# Designing a minibinder against a bacterial HMA domain

A phenylalanine sits on the loop at the very start of this target, a bacterial HMA domain-containing protein, offering a binder an aromatic ring to gather around. Beside it run strands bearing lysine and arginine side chains.

Target sequence: MFGNQKVTLQIEGMSCQHCVQTVTEALKSLAGVRSVKVDLSQDQAVVKFAAKQVEVSQMKDTVNQAGFQFVGSE

Starting minibinder, 94 residues: SEYESKEEIFLMLADYVEEAKGENPELAKFFSDMKNIVMKVSLKEFIYLSKNKMMGLSKSNKAIVYEAFTNMIPDDPKDLKLAKKLLGEAVASQ

Co-folded model of the target and the binder:
Amino acid sequence: MFGNQKVTLQIEGMSCQHCVQTVTEALKSLAGVRSVKVDLSQDQAVVKFAAKQVEVSQMKDTVNQAGFQFVGSE
Amino acid sequence: SEYESKEEIFLMLADYVEEAKGENPELAKFFSDMKNIVMKVSLKEFIYLSKNKMMGLSKSNKAIVYEAFTNMIPDDPKDLKLAKKLLGEAVASQ
Repeated sequence: MFGNQKVTLQIEGMSCQHCVQTVTEALKSLAGVRSVKVDLSQDQAVVKFAAKQVEVSQMKDTVNQAGFQFVGSE
Repeated sequence: SEYESKEEIFLMLADYVEEAKGENPELAKFFSDMKNIVMKVSLKEFIYLSKNKMMGLSKSNKAIVYEAFTNMIPDDPKDLKLAKKLLGEAVASQ
């Protein structure tokens, strides 16, 4: 795929819109993250990113440090 | 919002320009041209302009643009459906 990639993160512990905002802002703080769309009903965040600048492992650490549980990615 | 979606598209186009520079001049110019107009037009107009600009690309570069743009356009069903339709028409025009 040219340039950017898309990953869906499975995240537990998001229960409200404030949680959604916290996760969104935390992930967007990573250099290379271009778009974050959280679907609270599915406990997911869809992230579009520049693979040369950021790795999914950094997203995992960021989610965990924000106080939520990174379960997996696909 | 449409404005936020266009800002995201702008950033991704900038990434694509950087990846194409020195490797594929035709793609670099295409992505740069689209980057320069995305904030100046509606998202619907942007998709129509993308289709028109794609028609001048080589067959292989049309396929690359199609894949890149369908991944880039917001997942809103209306916008994504329109993009797949119009850009698919440009790919099939060969």

All structures and effects on binding described here come from computation, not measurement, and may be mistaken. Each mutant is compared with the parent, the best design up to that point. Mutations always refer to the binder.

## Helix 1 and the target's basic residues

The first mutant, Glu8Arg with Ala20Leu in helix 1, is predicted to bind far more weakly. In the parent, Glu8 forms a salt bridge with target Lys37 and a hydrogen bond with target Ser35, while Ala20 rests against target Phe2. The mutant cannot be placed reliably, so its contacts are unknown. Arginine may be repelled by the lysine, and leucine may crowd the ring.

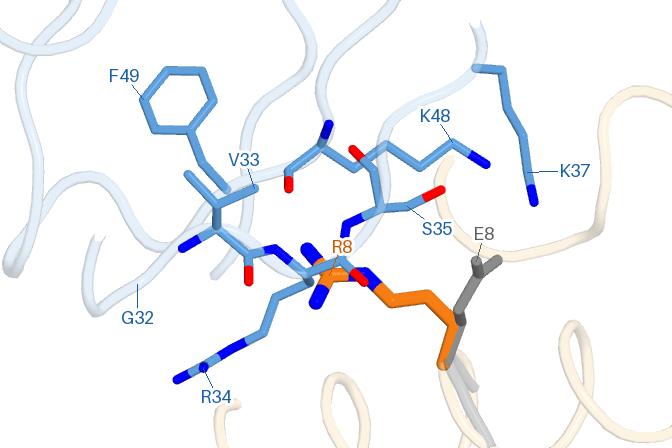
Glu8Arg laid onto the parent's pose near target Arg34, Ser35 and Lys37, with the old side chain gray, the new one orange and target residues blue. Throughout, dashed lines are the polar contacts of just the one model drawn; the text follows the consensus of the predictions, so the two can differ.

Glu8Asp with Tyr16Asp, also in helix 1, is superior by the score and becomes the parent. The shorter Asp8 keeps target Ser35 and Lys37 and adds a salt bridge to target Lys28. Tyr16 lay across target Phe2, Gly3 and Asn4; Asp16 still touches Phe2 and hydrogen-bonds to the Gly3 backbone. Binder Glu19 moves its hydrogen bond from that backbone to target Met1's and pairs with target Lys52, while binder Ala68 meets Phe2. Compact acids seem to suit this basic surface, though neither mutation can be credited alone.

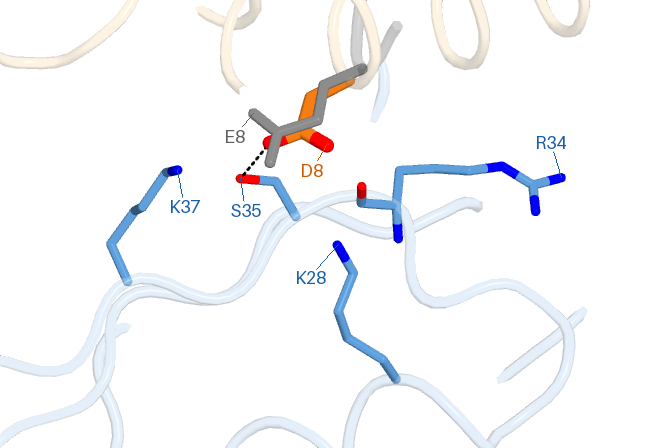
Glu8Asp with target Lys28, Arg34, Ser35 and Lys37.

Combining Asp15Asn and Glu19Met gives a mutant that is far inferior by the score and has no dependable pose. In the parent, Asp15 hydrogen-bonds to target Asn4 and pairs with target Arg34. Both mutations remove a negative charge from helix 1, probably sacrificing the salt bridges to target Arg34 and Lys52.

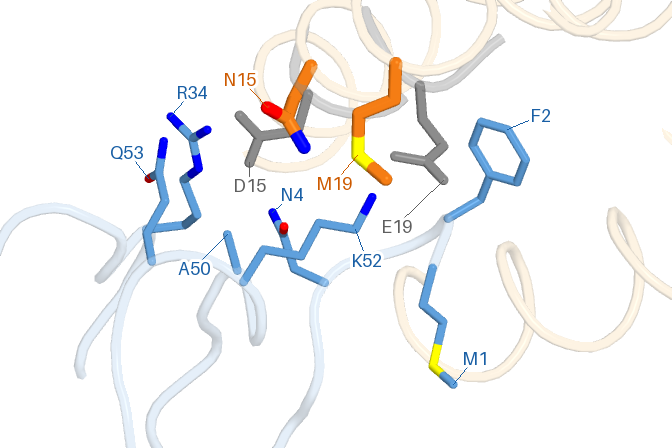
Glu19Met and Asp15Asn among target Met1, Phe2, Asn4, Arg34 and Lys52.

With Asp15Glu and Glu19Gln, predicted binding is again much weaker, and the docking is uncertain. These are conservative mutations: one lengthens the acid facing target Arg34, and the other neutralizes the acid facing target Lys52. Reach may matter at position 15, charge at 19, or both.

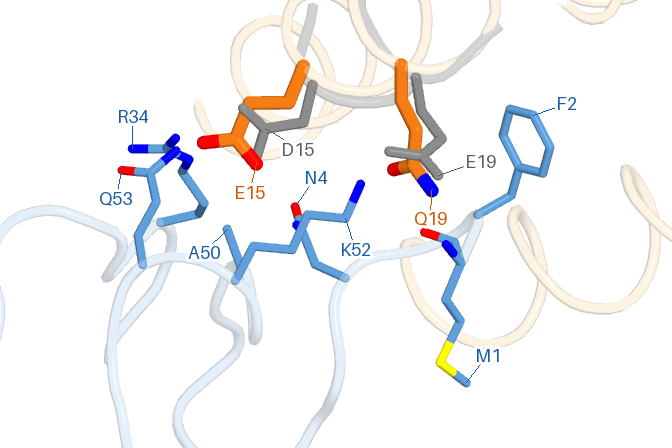
Asp15Glu and Glu19Gln laid onto the parent's pose near target Phe2, Asn4, Arg34 and Lys52.

## The binder loop beside target Lys6 and Lys48

Met72Leu and Asp75Glu in the loop after helix 4, together with Ala92Leu in helix 5, are predicted to tighten binding, and all are carried forward. Asp75 paired with target Lys6; the longer Glu75 also reaches target Lys48, a plausible source of the gain. Leu72 only grazes Lys48, losing the hydrogen bond made by Met72's backbone. Position 92 has no lasting target contact before or after, while binder Glu19 now leans on target Met1.

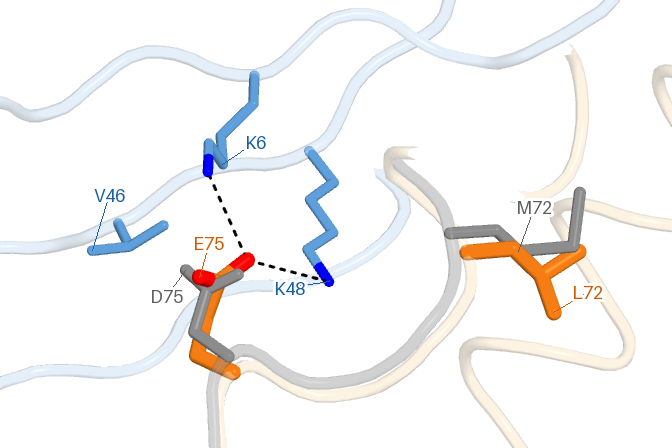
Asp75Glu and Met72Leu beside target Lys6, Val46 and Lys48.

The mutant carrying Ile64Leu in helix 4 and Leu72Gln and Glu75Asp in the loop is inferior by the score. Leu64 touches target Phe2 as isoleucine did. Gln72 lies against target Gly3, and binder Asn71 gains a hydrogen bond to that glycine's backbone. However, Asp75 loses the salt bridges to target Lys6 and Lys48, and binder Glu19 no longer leans on target Met1. This fits a preference for glutamate's reach at 75 without isolating it.

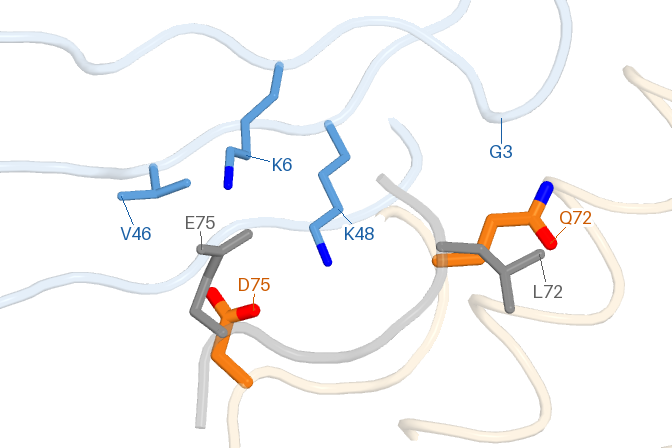
Glu75Asp and Leu72Gln near target Gly3, Lys6 and Lys48.

Glu19Tyr, Ala68Pro and Asn71Leu together are predicted to bind far more weakly, and no trustworthy complex emerges. Tyrosine removes the charge facing target Lys52. Proline could distort helix 4 where Ala68 meets target Phe2. In the loop, Asn71 hydrogen-bonds to the backbone of target Asn4, which a leucine side chain cannot do.

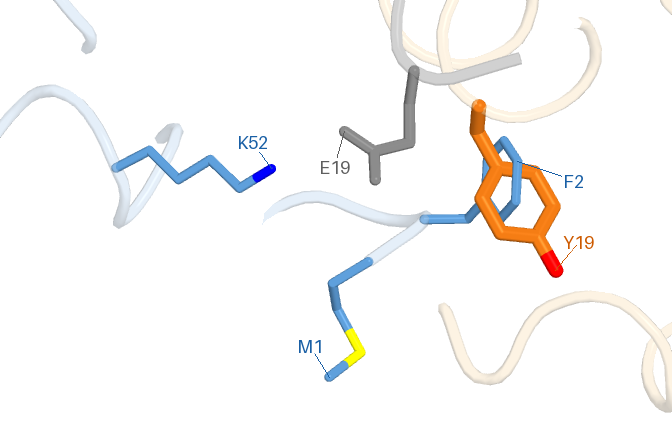
Glu19Tyr laid onto the parent's pose by target Met1, Phe2 and Lys52.

## Positions outside the contact surface

Lys35Ala in helix 2, Lys51Arg in helix 3 and Glu67Lys in helix 4 yield a mutant that is superior by the score, making it the new parent. None of these positions holds a steady target contact, with either residue. The one addition is that binder Asn71 settles against target Lys6. Any benefit is presumably indirect, and the contacts do not reveal its source.

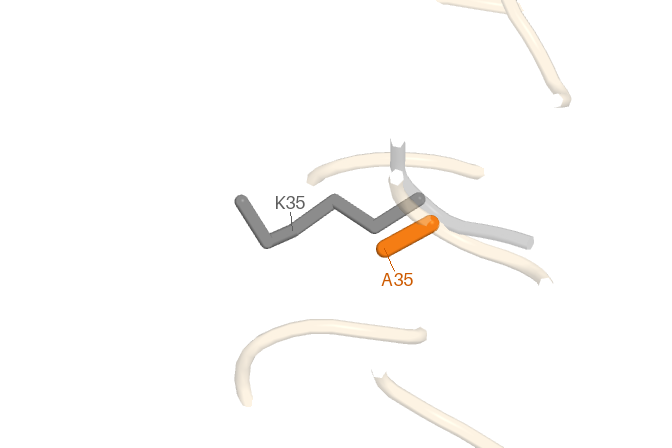
Lys35Ala, with no target residue close enough to be drawn.

Glu7Lys in helix 1 with Asn52Asp in helix 3 is predicted to bind more weakly. Neither position engages the target before or after, although binder Asn71 loses its touch on target Lys6. A lysine next to binder Asp8 might blunt the attraction to the target's basic patch, but the contacts leave the result largely unexplained.

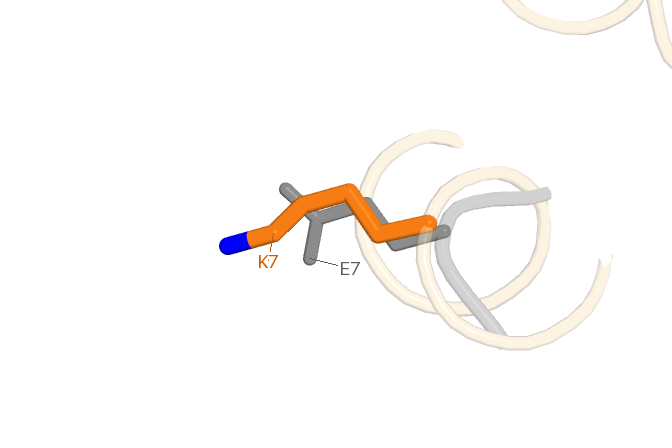
Glu7Lys, with no target residue within drawing range.

## The acidic contacts and the cradle for target Phe2

Asp8Phe with Phe31Ile is far inferior by the score, and its position on the target is unresolved. Phenylalanine at 8 cannot replace the acid's bonds to target Lys28, Ser35 and Lys37. In helix 2, isoleucine replaces an aromatic ring that lay against target Phe2, possibly leaving a gap.

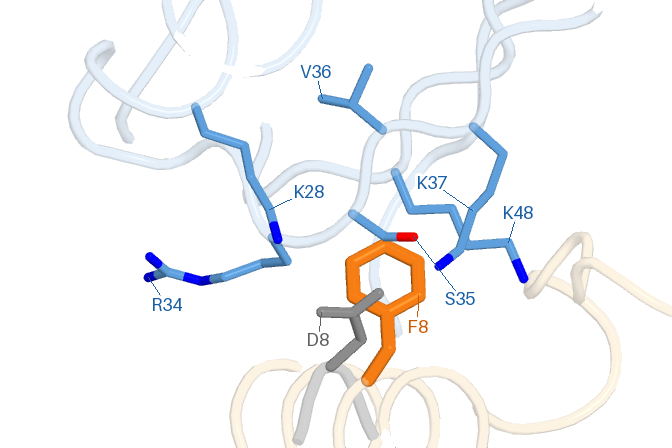
Asp8Phe laid onto the parent's pose near target Lys28, Ser35 and Lys37.

Glu4Tyr, Leu11Glu and Glu19Trp, all in helix 1, lead to much weaker predicted binding with no reliable pose. In the parent, Glu4 only brushes target Lys37, and Leu11 only brushes target Arg34. Glu19 is far more involved, touching target Met1, Phe2 and Lys52, so putting a bulky, uncharged tryptophan there is the likeliest cause.

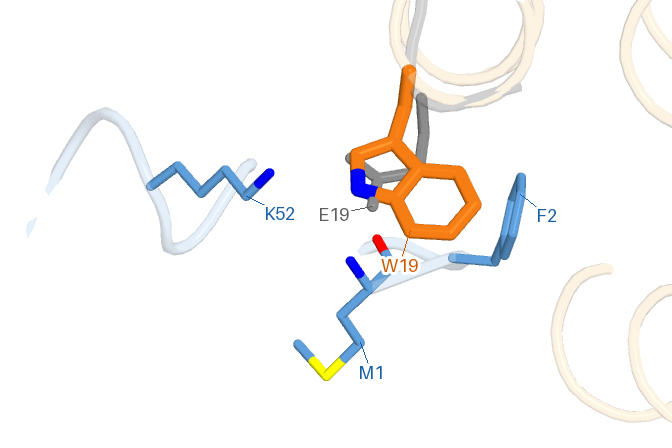
Glu19Trp laid onto the parent's pose beside target Met1, Phe2 and Lys52.

The combination of Ala20Asp, Ile64Asp and Glu75Arg is also far inferior by the score, and no convincing complex is found. Ala20 and Ile64 give target Phe2 nonpolar surroundings, where aspartates would be costly to shield from water. Arg75 would put a positive charge where glutamate paired with target Lys6 and Lys48. Acids appear useful only in suitable places.

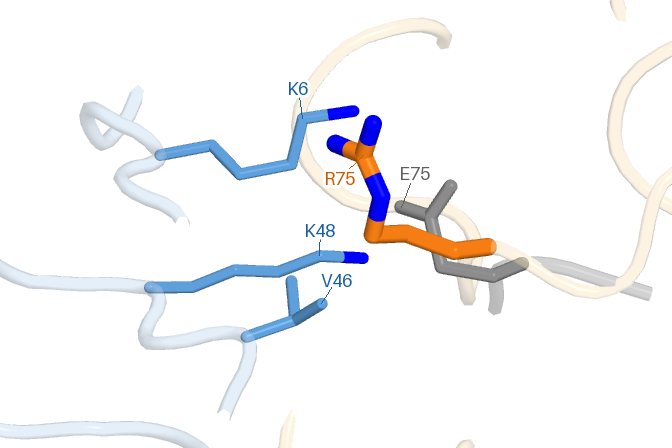
Glu75Arg laid onto the parent's pose near target Lys6, Val46 and Lys48.

A mutant with Asp8Tyr, Glu19Trp and Asn71Asp is predicted to bind far more weakly, its placement left in doubt. Aromatic rings replace the helix 1 acids that paired with target Lys28, Lys37 and Lys52. In the loop, aspartate lacks the amide donor that Asn71 can offer the backbone of target Asn4. Any of these losses could contribute.

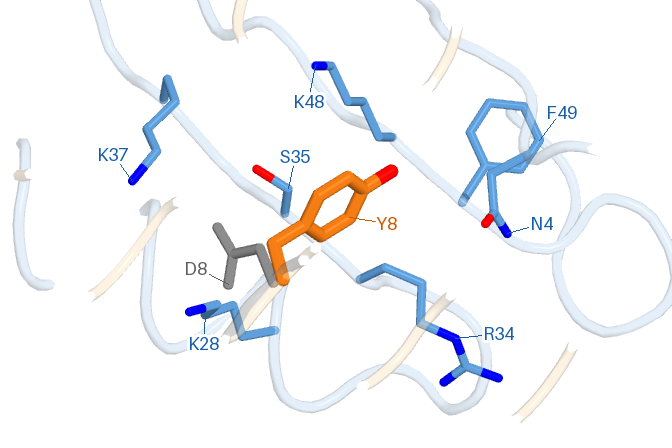
Asp8Tyr laid onto the parent's pose among target Lys28, Arg34, Ser35 and Lys37.

## Helix 1 and its neighbors

Phe10Lys in helix 1 with Asn52Asp in helix 3 is superior by the score, and this mutant becomes the parent. Neither position makes lasting contact with the target, and the interface shows no change that explains the gain. Asn52Asp also appeared in the inferior mutant with Glu7Lys, so the accompanying mutation seems to make the difference.

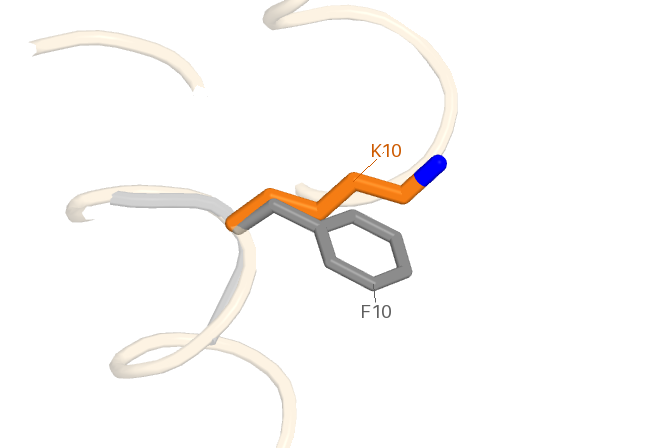
Phe10Lys, with no target residue near enough to be shown.

Asp16Glu and Ala20Met in helix 1, with Leu27Ile in helix 2, are predicted to weaken binding greatly. Glu16 adds a hydrogen bond to the backbone of target Asn4, and binder Met12, Asp15 and Glu19 gain contacts along the same target loop. Yet the hold on target Phe2 loosens: Met20 only skims it, Ile27 loses the contact Leu27 had, and binder Phe31 loses its contact too. Hydrogen bonds from binder Asp8 to target Ser35 and from Glu19 to target Met1 also disappear. The new contacts apparently cannot make up for these losses.

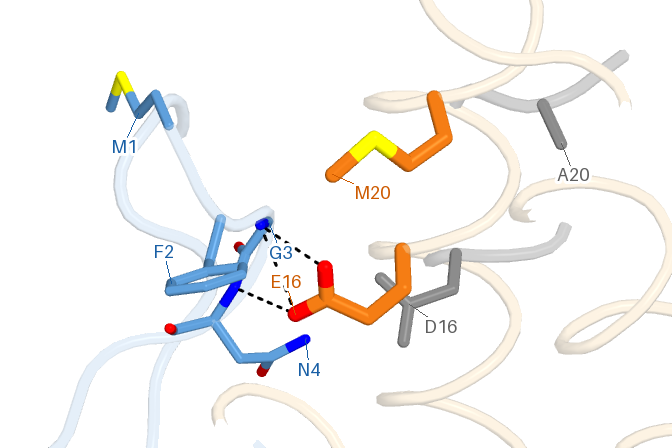
Asp16Glu and Ala20Met with target Met1, Phe2, Gly3 and Asn4.

Met12Gln in helix 1 with Ile73Leu in the loop is far inferior by the score and cannot be docked with confidence. Met12 nestles against target Asn4, Arg34 and Lys48, where its flexible, nonpolar chain may suit the hydrocarbon stems of the basic residues better than glutamine does. Ile73 bonds to target Lys48 through its backbone, so leucine could act by reshaping the loop.

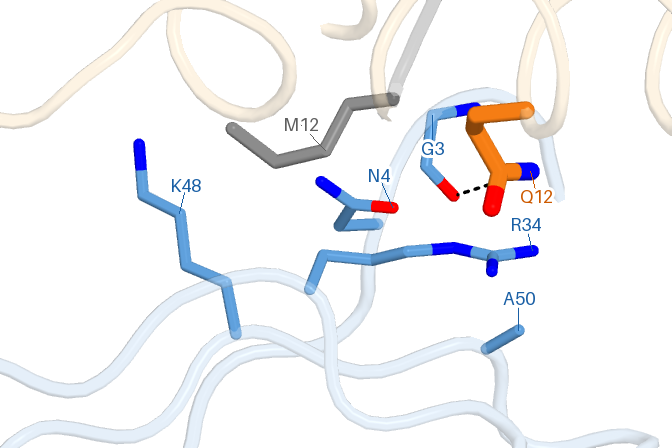
Met12Gln near target Asn4, Arg34 and Lys48.

For Asp8Pro with Leu27His, predicted binding is far weaker and the pose is unreliable. Proline removes the acid serving target Lys28, Ser35 and Lys37 and may disturb helix 1. Histidine brings a polar ring to the place where leucine touched target Phe2.

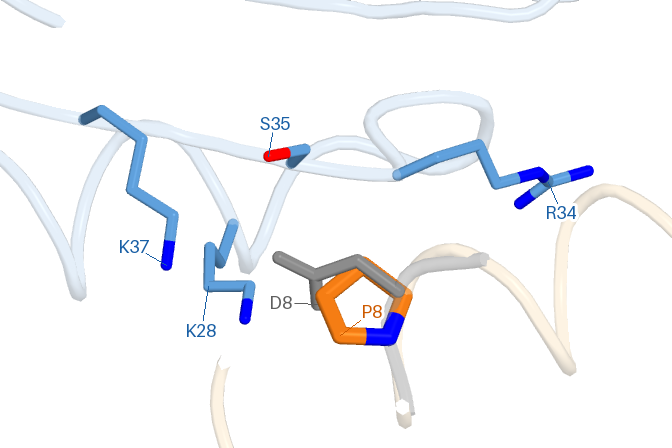
Asp8Pro laid onto the parent's pose by target Lys28, Ser35 and Lys37.

Glu19Asp with Ile73Met is far inferior by the score. Asp19 still touches target Phe2 and pairs with target Lys52, but loses both the hydrogen bond and the packing with target Met1. Met73 keeps the backbone bond to target Lys48. Elsewhere, binder Glu75 meets target Val46, while Ala68 leaves target Phe2 and Asn71 leaves target Lys6. Charge alone may be insufficient at 19, though the loop mutation could share the blame.

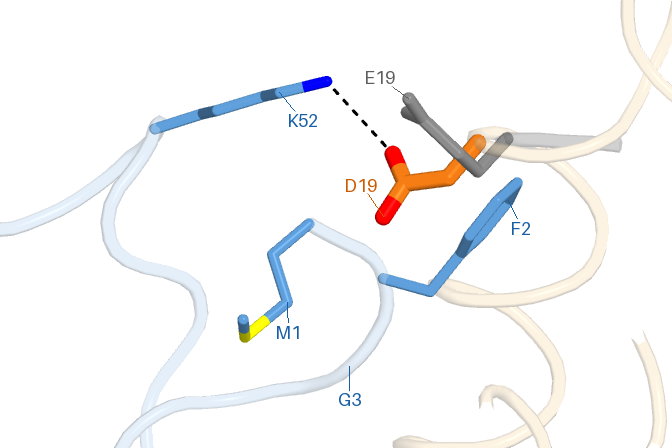
Glu19Asp beside target Met1, Phe2, Gly3 and Lys52.

Met12Thr with Leu27Tyr is predicted to bind much more weakly, with no settled pose. Threonine is short, polar and less suited to a helix, and probably cannot fill methionine's place among target Asn4, Arg34 and Lys48. Tyrosine may be too large for leucine's spot beside target Phe2.

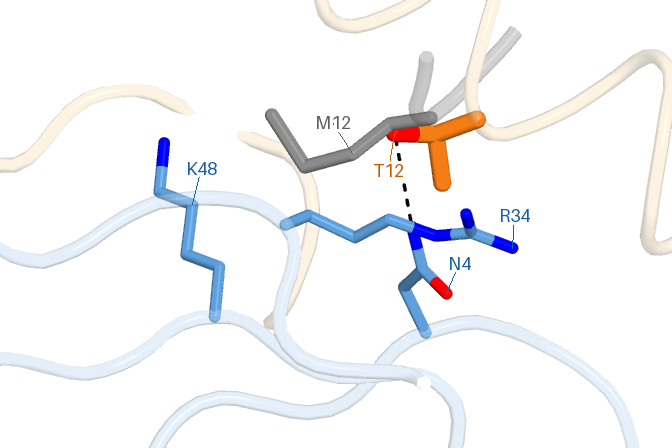
Met12Thr with target Asn4, Arg34 and Lys48.

## The whole interface

The best design overall is the mutant that introduced Phe10Lys and Asn52Asp. It also carries Glu8Asp, Tyr16Asp, Lys35Ala, Lys51Arg, Glu67Lys, Met72Leu, Asp75Glu and Ala92Leu. It is predicted to bind far more tightly than the starting design, with a confidently modelled interface.

Final sequence: SEYESKEDIKLMLADDVEEAKGENPELAKFFSDMANIVMKVSLKEFIYLSRDKMMGLSKSNKAIVYKAFTNLIPEDPKDLKLAKKLLGEAVLSQ

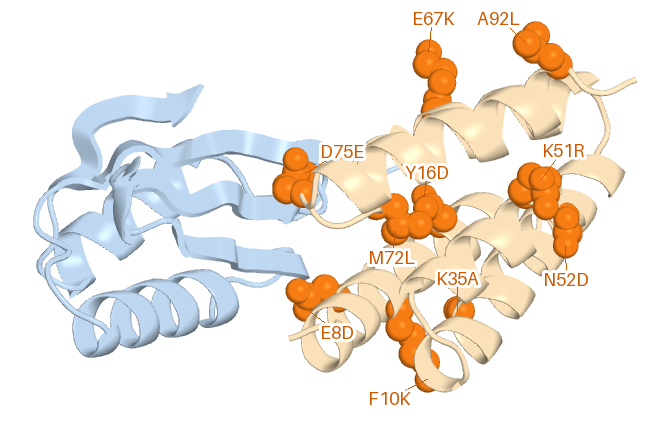
The final complex, with the target pale blue, the binder pale orange and side chains that differ from the start shown as orange spheres.

## What the predictions favor

Because every mutant combines mutations, preferences at single positions are inferences. The predictions favor a nonpolar cradle for target Phe2, formed by binder Ala20, Leu27, Phe31, Ile64 and Ala68, with Met12 lying against target Asn4, Arg34 and Lys48.

Around these, they favor acids of suitable length: Asp8 for target Lys28, Ser35 and Lys37; Asp15 for target Asn4 and Arg34; Asp16 for the target Gly3 backbone; Glu19 for target Met1 and Lys52; and Glu75 for target Lys6 and Lys48. In the binder loop, Asn71 bonds to the backbone of target Asn4, and the backbones of Asn71 and Ile73 hold target Lys48.

The predictions argue against making those acids neutral, aromatic or positive, putting polar residues at 12, adding charge or bulk to the cradle, and placing proline in the contacting helices. Even a swap between aspartate and glutamate deserves care, since this target appears to select for reach as well as charge.